The target is a putative bacterial two-component response regulator: MPAKVLIVDDEANIVISLEFLMQQAGYEVAIARNGEEALEQIENFRPDLILLDVMLPGVNGFDILQRVRQHASLHELPVIMLTAKGREVEVTKGLALGANAYITKPFSTRNLLEEVRRQLDACRQMDADKKHETLTD

The starting binder is an antibody Fv with a heavy and a light chain: VH: QVQLQESGPGLVAPSQSLSITCTVSGFSLTNVNINWVRQPPGKGLEWLGMIYYFEITAYNSALKSRLSISKDNSKSQVFLKMNSLHTDDTARYYCARRYTVKTPYWGQGTTLTVSS VL: DIVLTQSPASLSASVGETVTITCRASGNIRQYLAWYQQKQGKSPQLLVYYASNLEDGVPSRFSGSGSGTQYSLKINSLQPDDFGSYYCQHLYEYPTTFGGGTKLEIK

The two are predicted to dock like this:
């Protein structure tokens, strides 16, 4: 089954580009343009990875990240931050709060696709590690 | 079978430099983040810093002018380097694998003594 | 930097007792707090993450709670294996500092 990617960004040109790239890579995609939509989609769409712009109107992206990390079943869900140039303080904060990585806008197609794949693969490895622990008791 | 093992010089003179190696097995450093923590004898734990798999680092504020964390993915090794050593740097040094909100796997630690 | 103040610094208790260790943060850490157990001569072992989530394999007599700046680790029905040192650590921002520790000794 194709991996599910949630794009959380309110900038139309960015969303169009991200959606196209993720669909071309074979992912199922959902869009949220604000924090409230993102929280709804996390529950309804159940993504395997989130591309998250932390500077959103309403419920801000750090609150979304915290909600994922405190979630009983989704606390290890990969979150890649989308950041603007010059936002090093916000990047450092997001990484400390548990974001898995970041991508600076404007983004390289290659770097974006590689990072998404990396995070999805890391999640599968973590699931394999947990299965190994339970079998070896 | 996630394993981390620290190795270092054991004994170093003051003002010299330290290099401690964390060798990992059972996972790849290409997608894993590593913390460094130390513990002086009879004292508590002190966070030193970390390195993300994409090589961004963060350091303890008081020590950052003396610390450097780097890695070699092909050797499965992470390096902690500290210069201008003091006797107060005597401690057991740990590396630990950090997930997003937890640090579940720790090495056994290696002891550094800084003494003239 | 956020400072974590653990109390008490040391505690004596008997097998079967219930004890509580506290960790106070100098600023709101929004439940980004972990608890570790460390036995003499051993590496730290994760007990609790994100304030109240029990790590796999940790006995259910351990529980974490708290929010904002105030956090607690509770150990019900102490067992001989529970004696050792306990540390809190916040993961809210860099540097991710530890508390000073609590030594739990058998009475």

The site is mostly helical, with hydrophobic L95, A96 and L97 flanked by polar residues such as Q66, R69, E115 and D129. Binder residues are marked heavy or light and numbered sequentially along each chain; unmarked residues are the target's. Every structure and outcome here comes from prediction, not from an assay. The starting Fv is the first lead.

## Design 1: light Y92I

Light Y92, in CDR-L3, hydrogen-bonds to K93 and packs against L97. With isoleucine here, predicted affinity is lower. The L97 contact survives, but the bond to K93 goes, suggesting that hydrophobic packing is only part of the tyrosine's job.

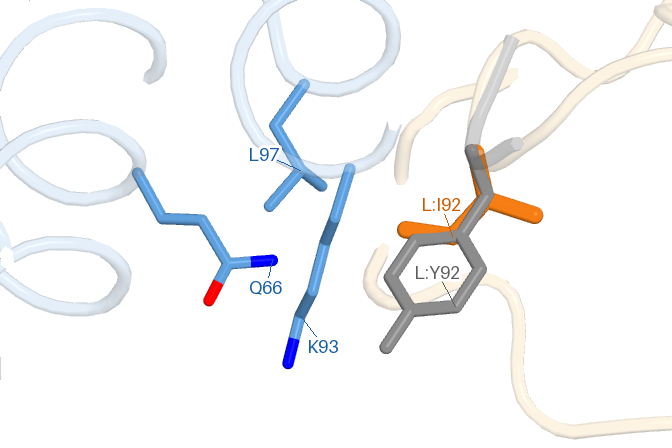
Light Y92I near Q66, K93 and L97, with the old side chain gray, the new one orange and target residues blue. Dashes in these pictures mark polar contacts in a single prediction; a bond that most other predictions lack is treated as absent in the text.

## Design 2: heavy V101E

Heavy V101, in CDR-H3, rests against R69. The glutamate form is predicted to perform far worse than the current lead. No reliable pose emerges, so the cause is uncertain, but a nearby arginine may not repay the cost of partly burying a charge.

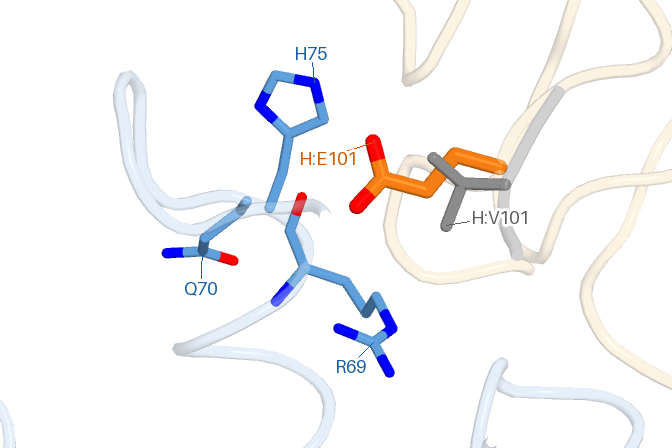
Heavy V101E laid onto the earlier design's pose, near R69, Q70 and H75.

## Design 3: light Y32L

Light Y32, in CDR-L1, lies against Q66 and L97 and hydrogen-bonds to the L97 backbone. The leucine variant is expected to bind far more weakly. It cannot be placed with confidence, leaving open whether losing tyrosine or introducing leucine is to blame.

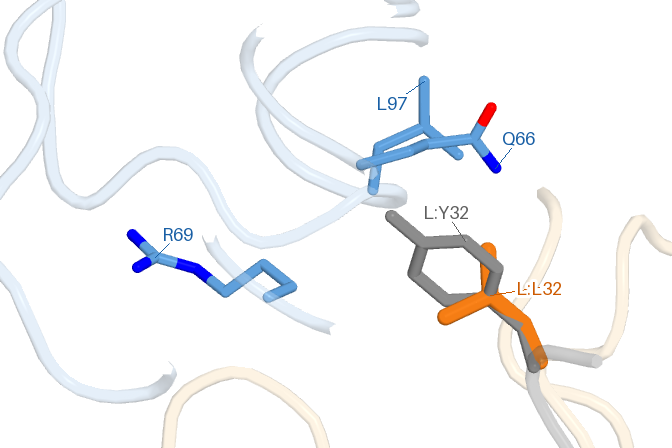
Light Y32L near Q66, R69 and L97.

## Design 4: heavy F54H

Heavy F54, in CDR-H2, contacts L95, A101 and Y102. Histidine makes the Fv a better predicted binder, and this becomes the current lead. The new ring keeps the Y102 contact and hydrogen-bonds to E115, while heavy Y52 shifts its bond from the backbone of L95 to that of N100. A polar ring probably suits this border between hydrophobic and charged surface.

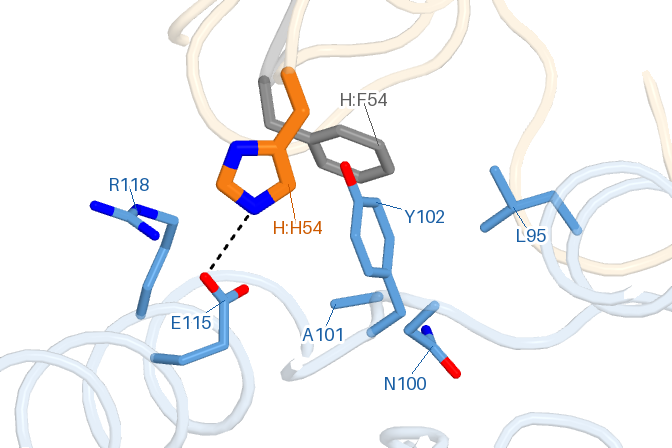
Heavy F54H near L95, Y102 and E115.

## Design 5: heavy Y99R

Heavy Y99, in CDR-H3, hydrogen-bonds to N100 and leans on M126. With arginine, the modelled hold on the target stays about the same, so the lead stands. Arginine keeps the M126 contact and forms a salt bridge with E76, which may offset the lost bond to N100.

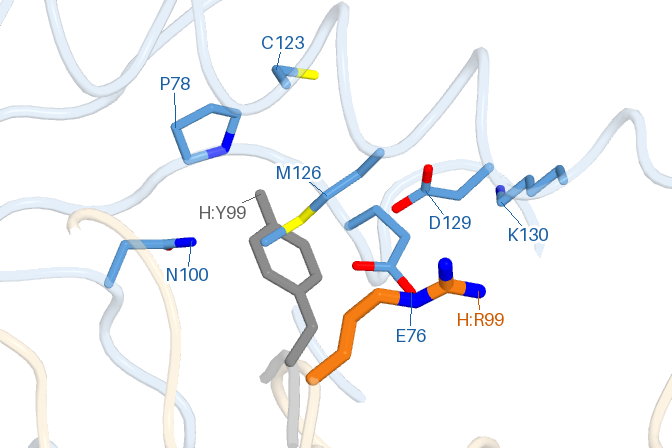
Heavy Y99R near E76, N100 and M126.

## Design 6: light Y94K

Light Y94, in CDR-L3, covers T92 and A96. In the modelled complex, the lysine variant binds far less favorably than the current lead. Its pose is unreliable, but a flexible, charged chain is plausibly a poor substitute for a ring over these small, uncharged residues.

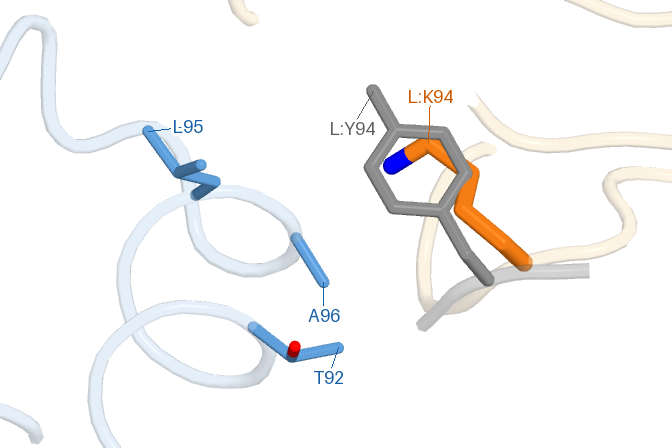
Light Y94K near T92, L95 and A96.

## Design 7: heavy I56T

Heavy I56, in CDR-H2, touches L95 and Y102. With threonine in place, predicted affinity is essentially unchanged, and isoleucine stays. Threonine reaches only L95, so the Y102 contact seems dispensable, though small gains by heavy Y53 and heavy Y105 may compensate.

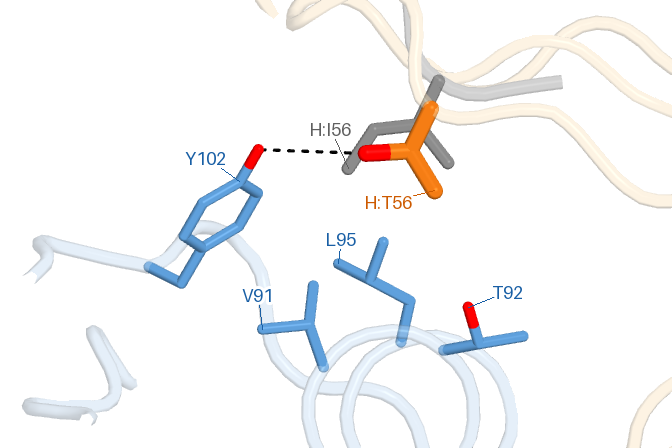
Heavy I56T near L95 and Y102.

## Design 8: heavy Y53F

Heavy Y53, in CDR-H2, packs against A101, E115 and R118 and hydrogen-bonds to E115. The phenylalanine form performs worse than the current lead in the prediction. Its ring settles against N100 and A101, and heavy H54 loses touch with Y102. The hydroxyl probably matters here because it tethers the loop to E115.

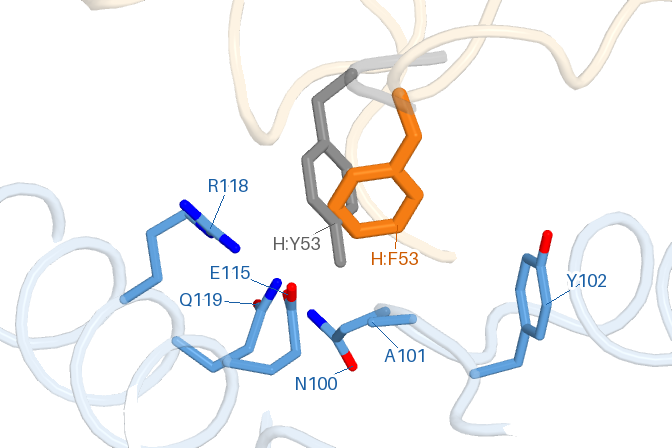
Heavy Y53F near N100, A101, E115 and R118.

## Design 9: heavy N33Q

Heavy N33, in CDR-H1, makes no lasting contact with the target. The glutamine variant is predicted to bind tighter and becomes the current lead. One extra methylene apparently lets the amide reach the L95 backbone and form a hydrogen bond. The gain comes even though heavy Y53 gives up its E115 bond and its packing against A101 and R118.

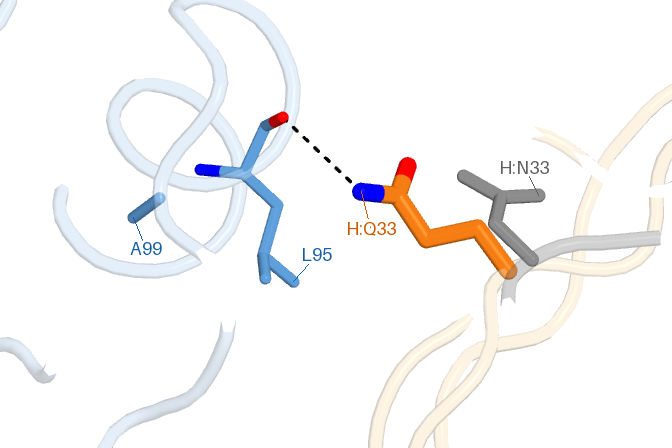
Heavy N33Q near L95 and A99.

## Design 10: light Y50T

Light Y50, in CDR-L2, presses against R69 and Q70. Threonine makes the Fv a better binder by prediction, and the replacement is carried forward. It only grazes those two residues, but across the interface heavy V2 now meets D129, heavy V32 meets M126, and heavy N31 bonds to Q119. Although a few other contacts go, removing bulk may let the Fv seat itself better.

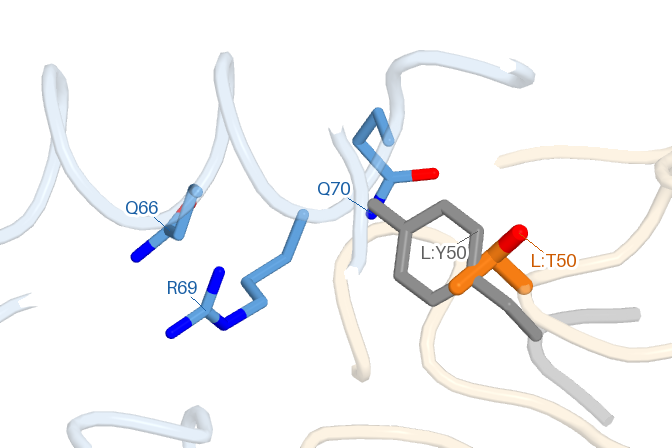
Light Y50T near Q66, R69 and Q70.

## Design 11: heavy Y99R

In the current lead, heavy Y99 packs against E76 as well as M126, and still bonds to N100. With arginine in this setting, the predicted hold loosens. The E76 salt bridge forms again, but heavy V2 loses D129, and heavy V32 and heavy R97 lose M126. A replacement that was neutral earlier may now disturb packing the lead has since gained.

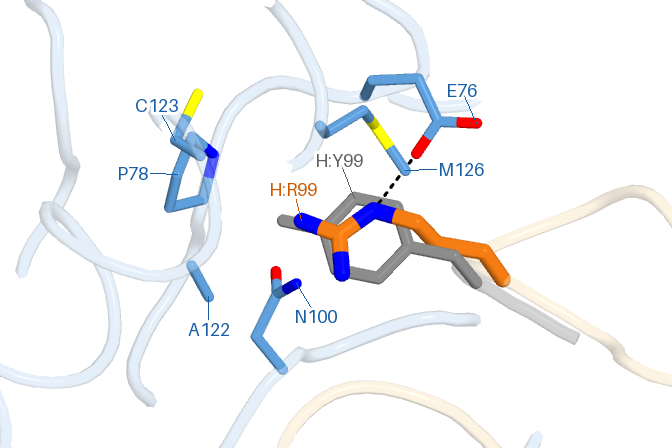
Heavy Y99R near E76, N100 and M126.

## Design 12: heavy V101L

Heavy V101 now contacts both R69 and H75. The leucine variant binds about as favorably as the current lead in the model, and valine stays. Leucine keeps R69 and trades H75 for L97 and G98, while light Y32 loses its bond to the L97 backbone. The position seems to accept extra hydrophobic bulk far more readily than a negative charge.

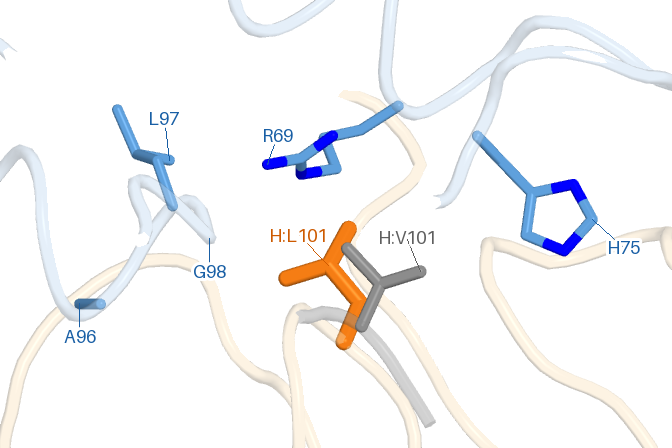
Heavy V101L near R69, H75, L97 and G98.

## Design 13: heavy Y53F

At this stage, heavy Y53 only brushes E115 and R118. With phenylalanine, expected affinity is about the same, and the lead stands. The ring rests against A101. Unlike in design 8, the hydroxyl has no bond to E115 to lose, which probably explains the milder result.

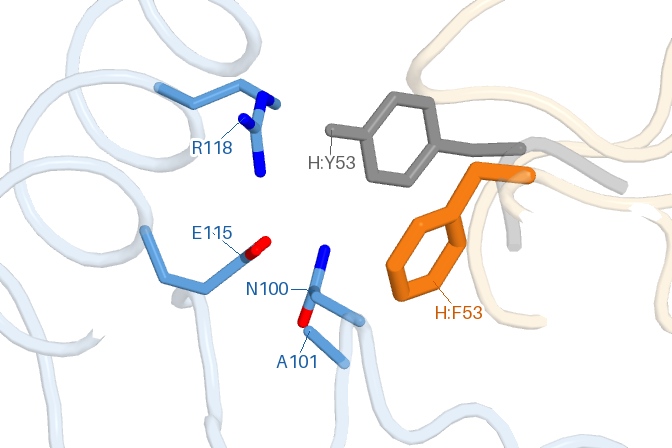
Heavy Y53F near A101, E115 and R118.

## Design 14: heavy Y99H

Heavy Y99 still lies against E76 and M126 and bonds to N100. The histidine form is predicted to perform worse than the current lead. It bonds to E76 and touches M126, but the N100 bond goes, and heavy V32 and heavy R97 again lose M126. Tyrosine appears to support this cluster better than either substitute.

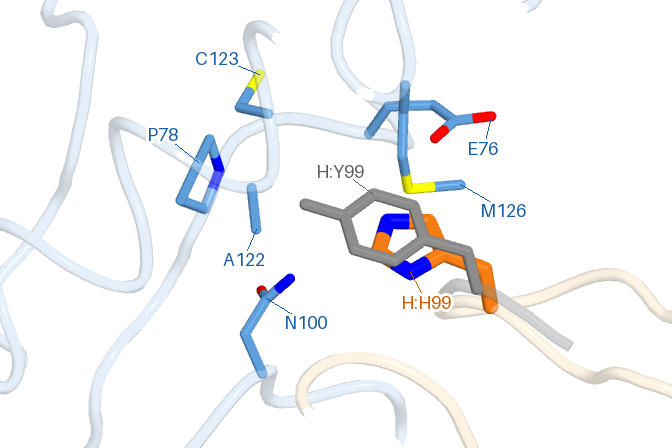
Heavy Y99H near E76, N100 and M126.

## Design 15: heavy R98Y

Heavy R98, in CDR-H3, hydrogen-bonds to the A96 backbone. The tyrosine variant is computed to bind far more weakly. The ring hardly reaches L95, A96 or G98, and several other heavy-chain contacts vanish, a loss that a new salt bridge from heavy K102 to E76 does not rescue. Arginine's long reach to a backbone carbonyl probably anchors the loop.

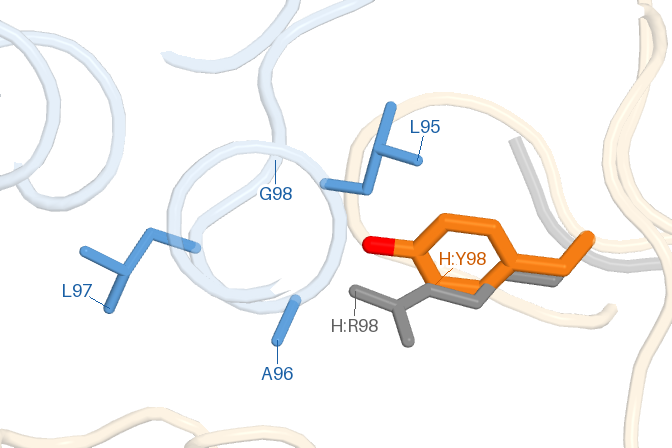
Heavy R98Y near L95, A96 and G98.

## Design 16: light Y32N

Light Y32 still packs against Q66 and L97 and bonds to the L97 backbone. Asparagine makes the Fv a better predicted binder, and this becomes the current lead. It makes only glancing contact with Q66, Q70 and L97, so the contacts do not explain the gain. Given leucine's result in an earlier lead, a small polar group may suit this partly polar patch better than a branched hydrophobic one.

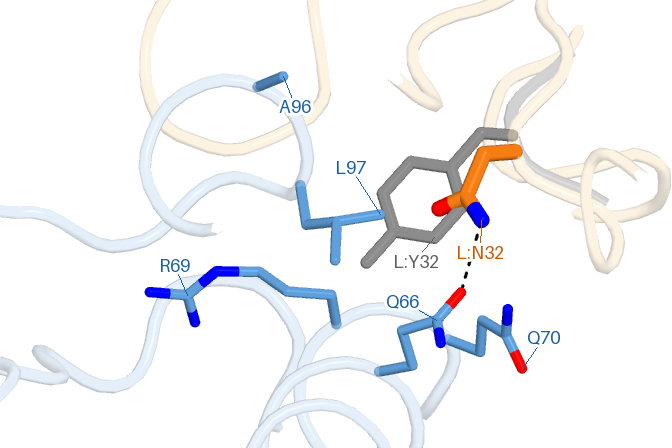
Light Y32N near Q66, Q70 and L97.

## Design 17: light E93D

Light E93, in CDR-L3, forms a salt bridge with K93. With aspartate, the modelled hold is about the same, and glutamate stays. The shorter side chain scarcely reaches K93 or A96, suggesting that the bridge contributes little.

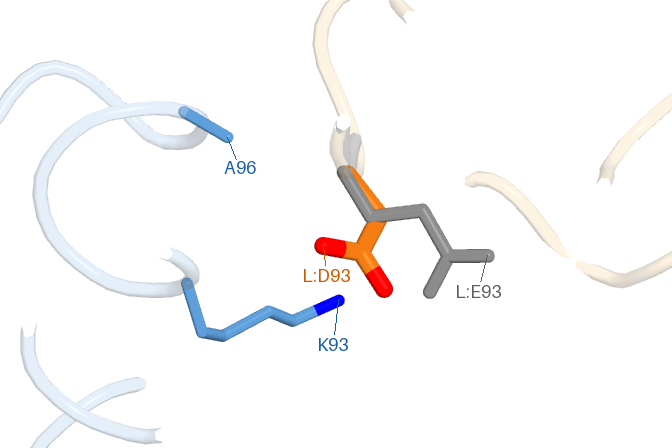
Light E93D near K93 and A96.

## What the target wants

The best overall is design 16, carrying heavy N33Q + heavy F54H + light Y32N + light Y50T. It has a confidently modelled interface and is predicted to bind far better than the starting Fv.

Its sequence: VH: QVQLQESGPGLVAPSQSLSITCTVSGFSLTNVQINWVRQPPGKGLEWLGMIYYHEITAYNSALKSRLSISKDNSKSQVFLKMNSLHTDDTARYYCARRYTVKTPYWGQGTTLTVSS VL: DIVLTQSPASLSASVGETVTITCRASGNIRQNLAWYQQKQGKSPQLLVYTASNLEDGVPSRFSGSGSGTQYSLKINSLQPDDFGSYYCQHLYEYPTTFGGGTKLEIK

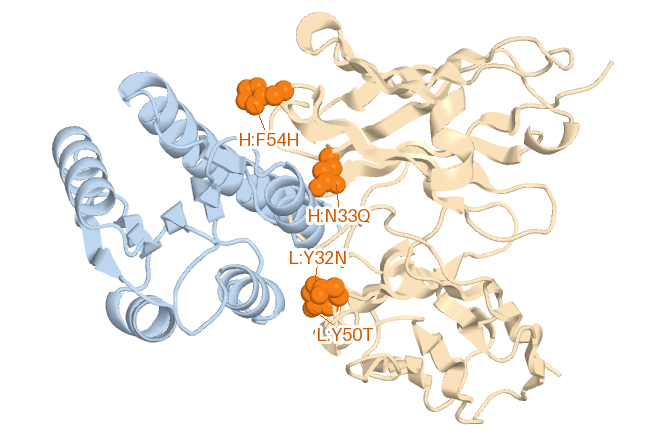
The final complex, with the target pale blue, the binder pale orange and side chains that differ from the start as orange spheres.

The predictions favor gripping the stretch from T92 to L97 through both backbone and side chains. Heavy Q33 and heavy R98 supply long hydrogen-bond donors to the backbone of L95 and A96, while tyrosines at light 92 and light 94 cover the surrounding surface. Nearby, they favor tyrosine at heavy 99 against E76, N100 and M126, and valine or leucine at heavy 101 against R69.

Facing Q66 and Q70, small polar residues at light 32 and light 50 fare better than tyrosines. Histidine is favored at heavy 54, though it has no steady contact in the final model. Heavy 56 and light 93 tolerate the smaller residues tried, and the hydroxyl at heavy 53 seems to matter when it bonds to E115.

Above all, the predictions argue against glutamate at heavy 101, lysine at light 94, leucine at light 32 and tyrosine at heavy 98. They also give no reason to trade well-placed packing for a salt bridge.